The binder, a nanobody, covered a patch of strands and loops on a TfoX/Sxy family protein from Nitrososphaerota. This surface mixed aromatic rings and methionines with positively charged arginines and lysines. All structures and binding effects described here came from calculation, and none from measurement.

Target sequence (possibly a single domain): MKFQKANAEMVSFFDAIAPAAGAGIEKRKMFGYPCRFVNGNLFMGLYNNNMILRLPENDRADFVKLGGKPFEPMPGRIMKEYVLVPKEMIRSRGLKAWIGRSLSYASALPPKQKKAKKKK

Starting nanobody: EVQLVESGGGLVQPGGSLRLSCTTSTSLDDLLGIGWYRQAPGKQRELVASILFRDMIEYADSMKGRFTISRDNARNTVFLEMNNLTTEDTAVYYCNAARFSDSGDLYEYWGQGTQVTVSS

In silico complex, binder last:
């Protein structure tokens, strides 16, 4: 059995650069990893110690040209709308612009119903 | 739609052990992640343990090696083995899972919860 935790420095970095809660933006942790939703749609998060972003097709193509990779959390299953942010891009000045594009894209998606955990 | 059914909760004395089970209506290999949260009266729901798709396991720091999460793919079941329980472990324990749709939408599912009570 392999044990991995999110790197504390990466979690702090994520929280510093991610959009703040408000205006339809929610901060959540999923399975111990920080992530952000807008109007019920996931747009960025950590998976292991890698950042993922949800982007439209044209932005994904440009992102891949810059060294980004498709998000493939399980072998043979690529999550089409998501990209994995390469480590060298984590430190780049352009990262916030990509996050902004991700937020804009997800904000234009159909809102999802608020999750209700009520029995009935 | 994914259904999650918890079992194995109950009343136990301090120092005792319990094993919780969460059975899913779908293959565990179809899930991005699955795990356990708990909520004590008057407190926020908190992560206990989770497994992201492969064998990336996360534990809350407060569990300190007392709890073990594992899975049985053949039975579509995830277990939480809880040892050396204290009254502070009294809570409703919830199974939680997520998956991506083919279109890239993230869906999250919660079970109804199972009560664990640690009392003399």

Numbering ran sequentially along each chain rather than by an antibody scheme. At the start, the binder's framework residues Y37 and L47, with S50, L52 and A98, gathered around target F31. CDR2 also lay against target Y47, P73 and M74, while CDR3 combined nonpolar packing with salt bridges. Each trial placed replacements in the best binder so far, the incumbent.

In trial 1, D30E in CDR1 and M56N in CDR2 were predicted to stabilize the complex. Position 30 exchanged a salt bridge with target R77 for a backbone hydrogen bond. M56 had rested against target Y47 and N48, whereas N56 hydrogen-bonded to Y47, so a small amide may have suited these polar neighbours. Binder F53 also reached target F71. This variant became the incumbent.

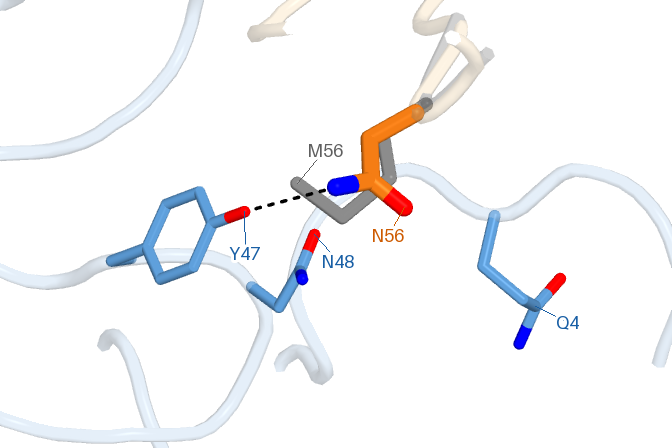
M56N beside target Q4, Y47 and N48, with the old side chain gray, the new one orange and target residues blue. Here and below, any dashes link polar atoms that lie close in one sampled model; the text follows the consensus of the predictions, so the two can differ.

Trial 2 tried D55I in CDR2 and F100M in CDR3, which were predicted to be tolerated, without net benefit. I55 settled against target F3, while M100 kept target M79 and Y82 but lost L42. Gains and losses may have cancelled, and the incumbent stayed.

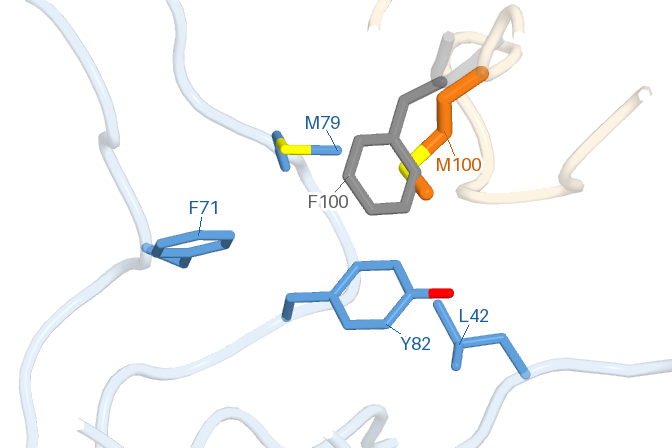
F100M with target L42, F71, M79 and Y82.

With S103Y and D105S, both in CDR3, trial 3 came out behind in the prediction. Y103 gained a backbone hydrogen bond to target R54, but position 105 lost its salt bridge to that arginine and hydrogen-bonded to target K112 instead. Serine was perhaps too short to reach R54.

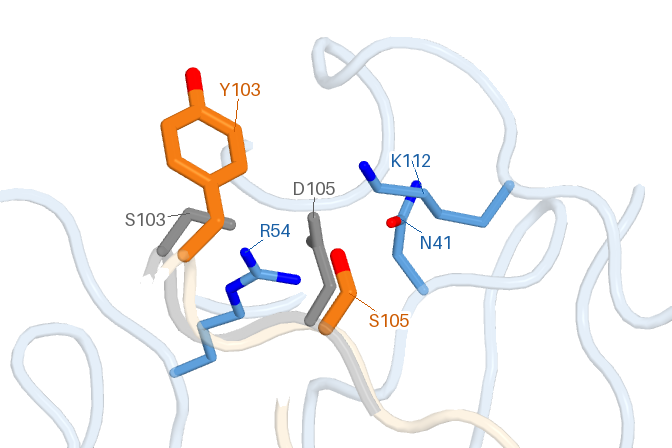
D105S and S103Y near target R54 and K112.

Trial 4 combined S50W, E58S, N96M and D105W, and the modelled interface deteriorated. W50 and M96 lay against target F31, but S58 lost the hydrogen bond to target K5's backbone, and W105 lost the salt bridge to target R54. The binder shifted, suggesting that the added bulk fitted poorly.

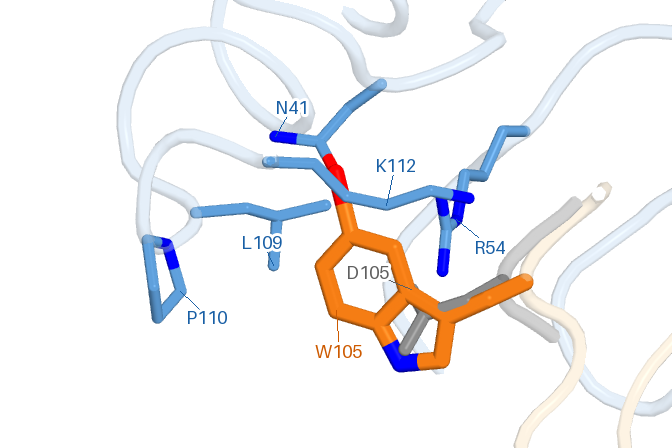
D105W near target R54, P110 and K112.

The replacements of trial 5, G33D, F53W, E58S and L106H, were predicted to be severely damaging. No reliable binding arrangement emerged, so new contacts could not be read. Previously, binder F53 had nestled among target Y47, F71, P73 and M74, and L106 against target M30, F37 and L42. A larger ring, a polar histidine or a charge near target F31 could each have been responsible.

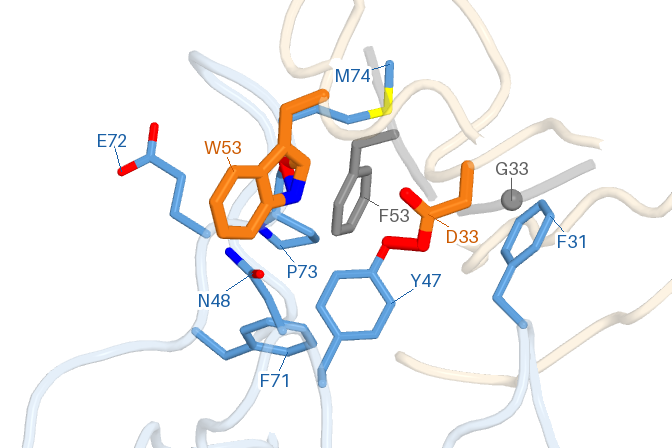
F53W and G33D with target F31, Y47, F71, P73 and M74.

Trial 6 made E30D, I34V, L52I and E58N, and was superior by the score. N58 hydrogen-bonded to the backbone of target F31, where E58 had bonded to that of K5. I52 preserved leucine's contacts with target F31, Y33 and Y47, while D30 and V34 only grazed the target. Binder L32 now met F31 too. Closer engagement of F31 was a plausible cause, though no replacement was isolated. All four were carried forward.

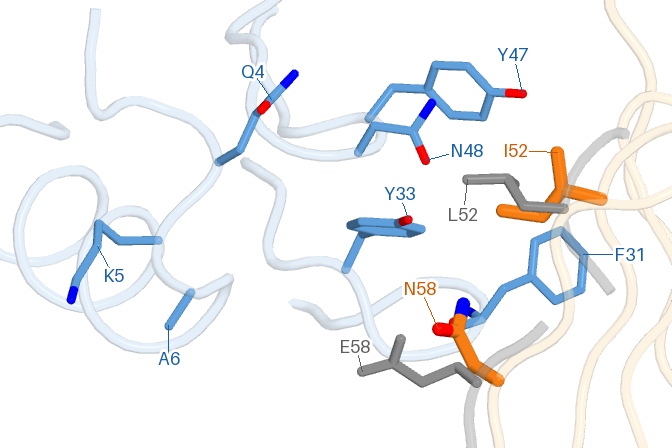
E58N and L52I with target K5, F31, Y33 and Y47.

G35R, F100L, S103P and E108D, in trial 7, were predicted to destabilize the complex greatly, and the binder could not be placed with confidence. G35 had sat close to target F31, where arginine may have lacked room. The shorter side chains also put at risk F100's packing on target L42, M79 and Y82, and E108's salt bridge to target R28.

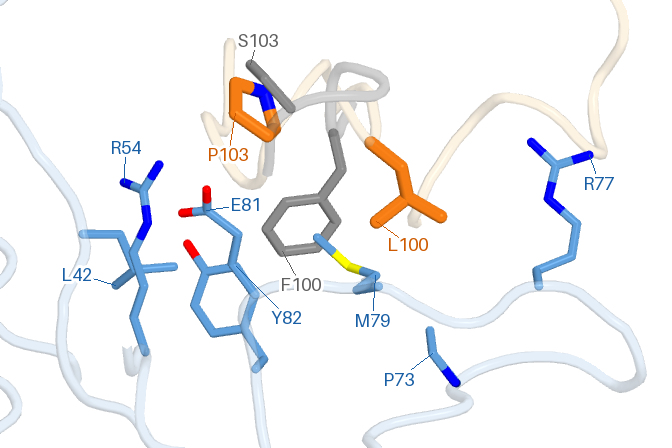
F100L and S103P near target L42, R54, M79 and Y82.

Trial 8 paired D30N with E108K and was inferior by the score. Position 30 only brushed target R77, before and after. E108 had formed a salt bridge with target R28 and leaned on M30, but K108 did neither. Charge reversal beside an arginine was the likelier cause.

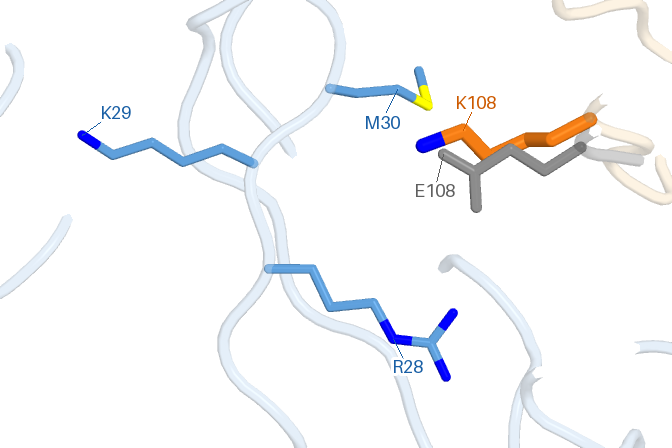
E108K with target R28, K29 and M30.

For D29F and D105N, in trial 9, the prediction was essentially level, and the incumbent remained. Position 29 lost its backbone hydrogen bond to target R77. N105 substituted a hydrogen bond for the salt bridge to target R54 and rested against K112. Unlike serine and tryptophan, asparagine kept hold of R54, suggesting that a polar link could suffice without the charge.

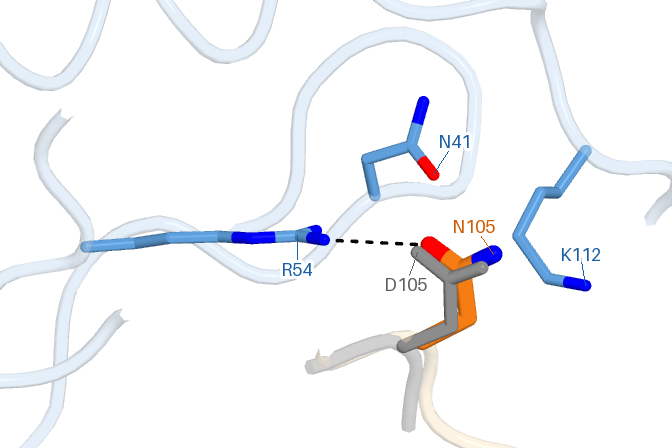
D105N with target N41, R54 and K112.

Trial 10, with D29R and G33A in CDR1, came out behind in the prediction. R29 lost the backbone bond to target R77, but the same loss had been tolerated in trial 9. A33 pressed against target F31, while binder L32 left that ring. Either crowding by the methyl group or added positive charge near this basic surface might have explained the result.

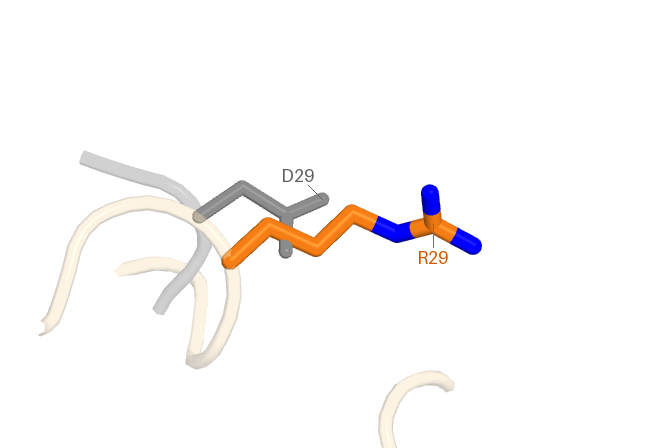
D29R, with no target residue near enough to be drawn.

In trial 11, D29S and Y107W were predicted to be neutral. S29 also gave up the bond to target R77, and W107 lay against target K112, which tyrosine had scarcely reached. The extra packing brought no net gain, and neither replacement was kept.

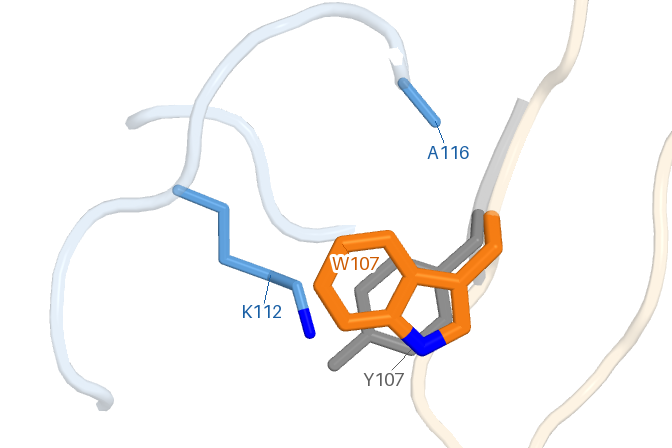
Y107W with target K112 and A116.

Trial 12 introduced G33M and G104W, and the modelled interface deteriorated. M33 met target F31 and Y47. W104 retained backbone bonds to target R54 and Y82 and spread over M79, K80 and E81. However, the binder shifted, and its L32, S50 and I52 lost contacts with F31. Filling the space at these glycines seemed to displace existing interactions.

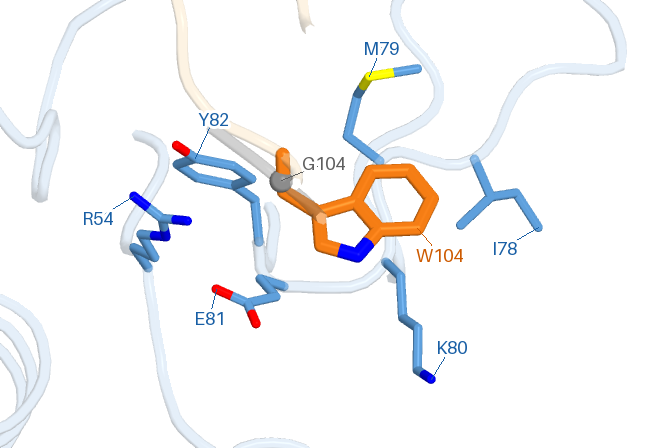
G104W with target R54, M79, K80, E81 and Y82.

L32D in CDR1 and Y107S in CDR3, the replacements of trial 13, were predicted to be advantageous. Position 32 left target F31 to form a salt bridge with target R77. Binder F100 gained a backbone hydrogen bond to that arginine, while D29 lost its own. S107 had no lasting target contact, so the charge pair was the more evident explanation. This design became the incumbent.

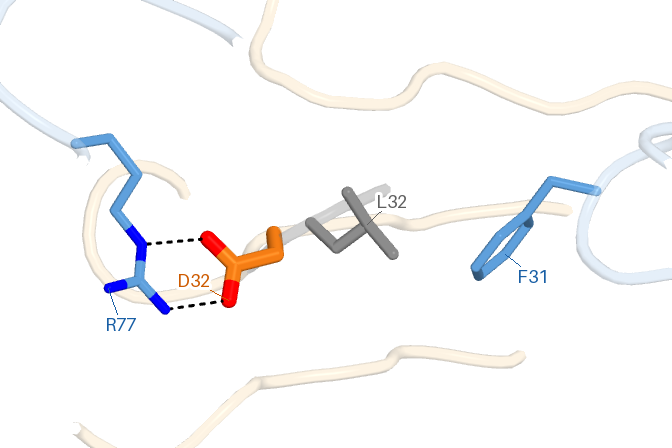
L32D with target F31 and R77.

Trial 14 tested D32Q and D102Y, which were predicted to destabilize the complex. Neutral Q32 hardly reached target R77, and binder F100's bond to it disappeared too. Y102 rested on target K80, apparently without compensating. This supported a role for the negative charge at position 32.

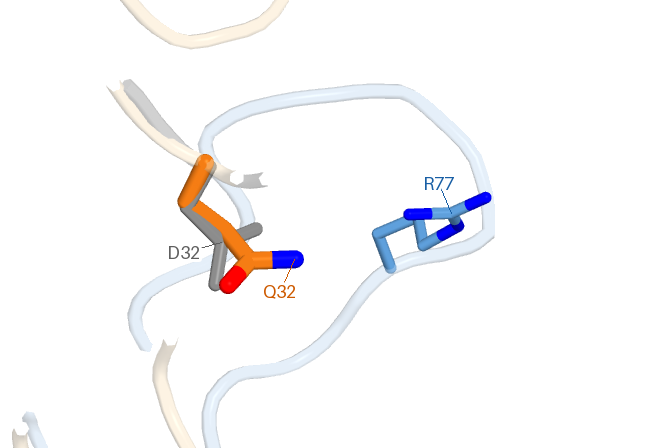
D32Q beside target R77.

With D32L, G33N, G35Y and N58D, trial 15 fell far behind in the prediction and yielded no trustworthy arrangement. Leucine could not form the salt bridge to target R77, and aspartate lacked the amide with which N58 had probably bonded to target F31's backbone. Both glycines near F31 were also enlarged, so the cause could not be assigned.

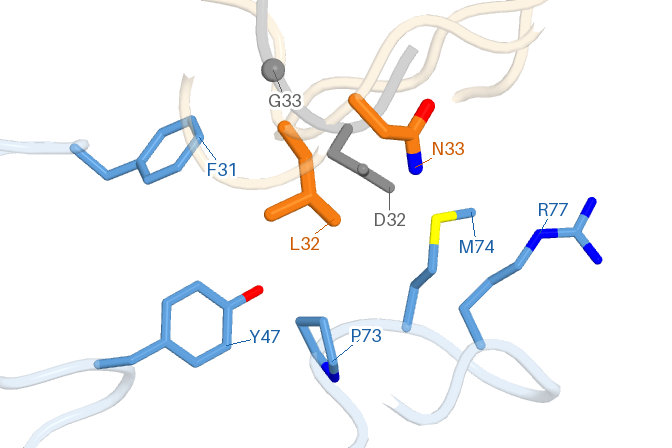
D32L and G33N with target F31, Y47 and R77.

Trial 16 brought together G33K, G35M, R54A and G104E, and was far inferior by the score. The binder's placement was again uncertain. In the incumbent, binder R54 had lain against target M74, and G104's backbone had bonded to target Y82. Losing that packing, or crowding the glycine sites, may have disrupted the fit.

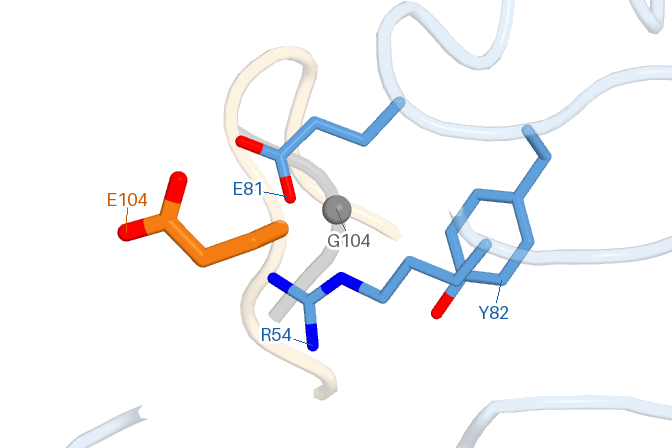
G104E near target R54, E81 and Y82, with the variant laid onto the earlier design's pose.

The best design overall was that of trial 13, which came out far ahead of the start in the prediction, with moderate confidence in its interface. It carried L32D, I34V, L52I, M56N, E58N and Y107S, position 30 having returned to aspartate.

Final nanobody: EVQLVESGGGLVQPGGSLRLSCTTSTSLDDLDGVGWYRQAPGKQRELVASIIFRDNINYADSMKGRFTISRDNARNTVFLEMNNLTTEDTAVYYCNAARFSDSGDLSEYWGQGTQVTVSS

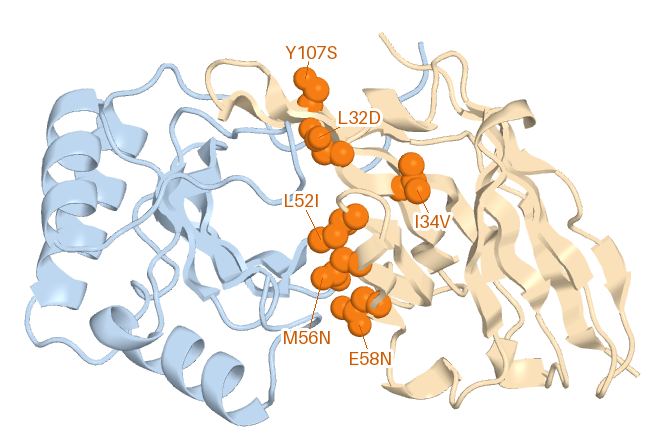
The whole final complex, with the target pale blue, the binder pale orange and side chains differing from the start as orange spheres.

The predictions favored a binder that enclosed target F31, with L47, S50, I52 and A98 against it and Y37 and N58 bonded to its backbone. They favored a small amide at binder position 56, beside target Y33, Y47 and N48. Nonpolar side chains at 53, 100 and 106 covered the hydrophobic patches, with methionine tolerated at 100. Acidic residues at binder positions 32 and 108 met target R77 and R28, while aspartate or asparagine at 105 held target R54.

The changes to avoid were removing the negative charge at binder position 32, reversing it at 108, and enlarging the glycines at 33, 35 and 104. Every variant that replaced one of these glycines did worse in the prediction, although always alongside other replacements. Added bulk brought no predicted benefit merely by touching more of the target.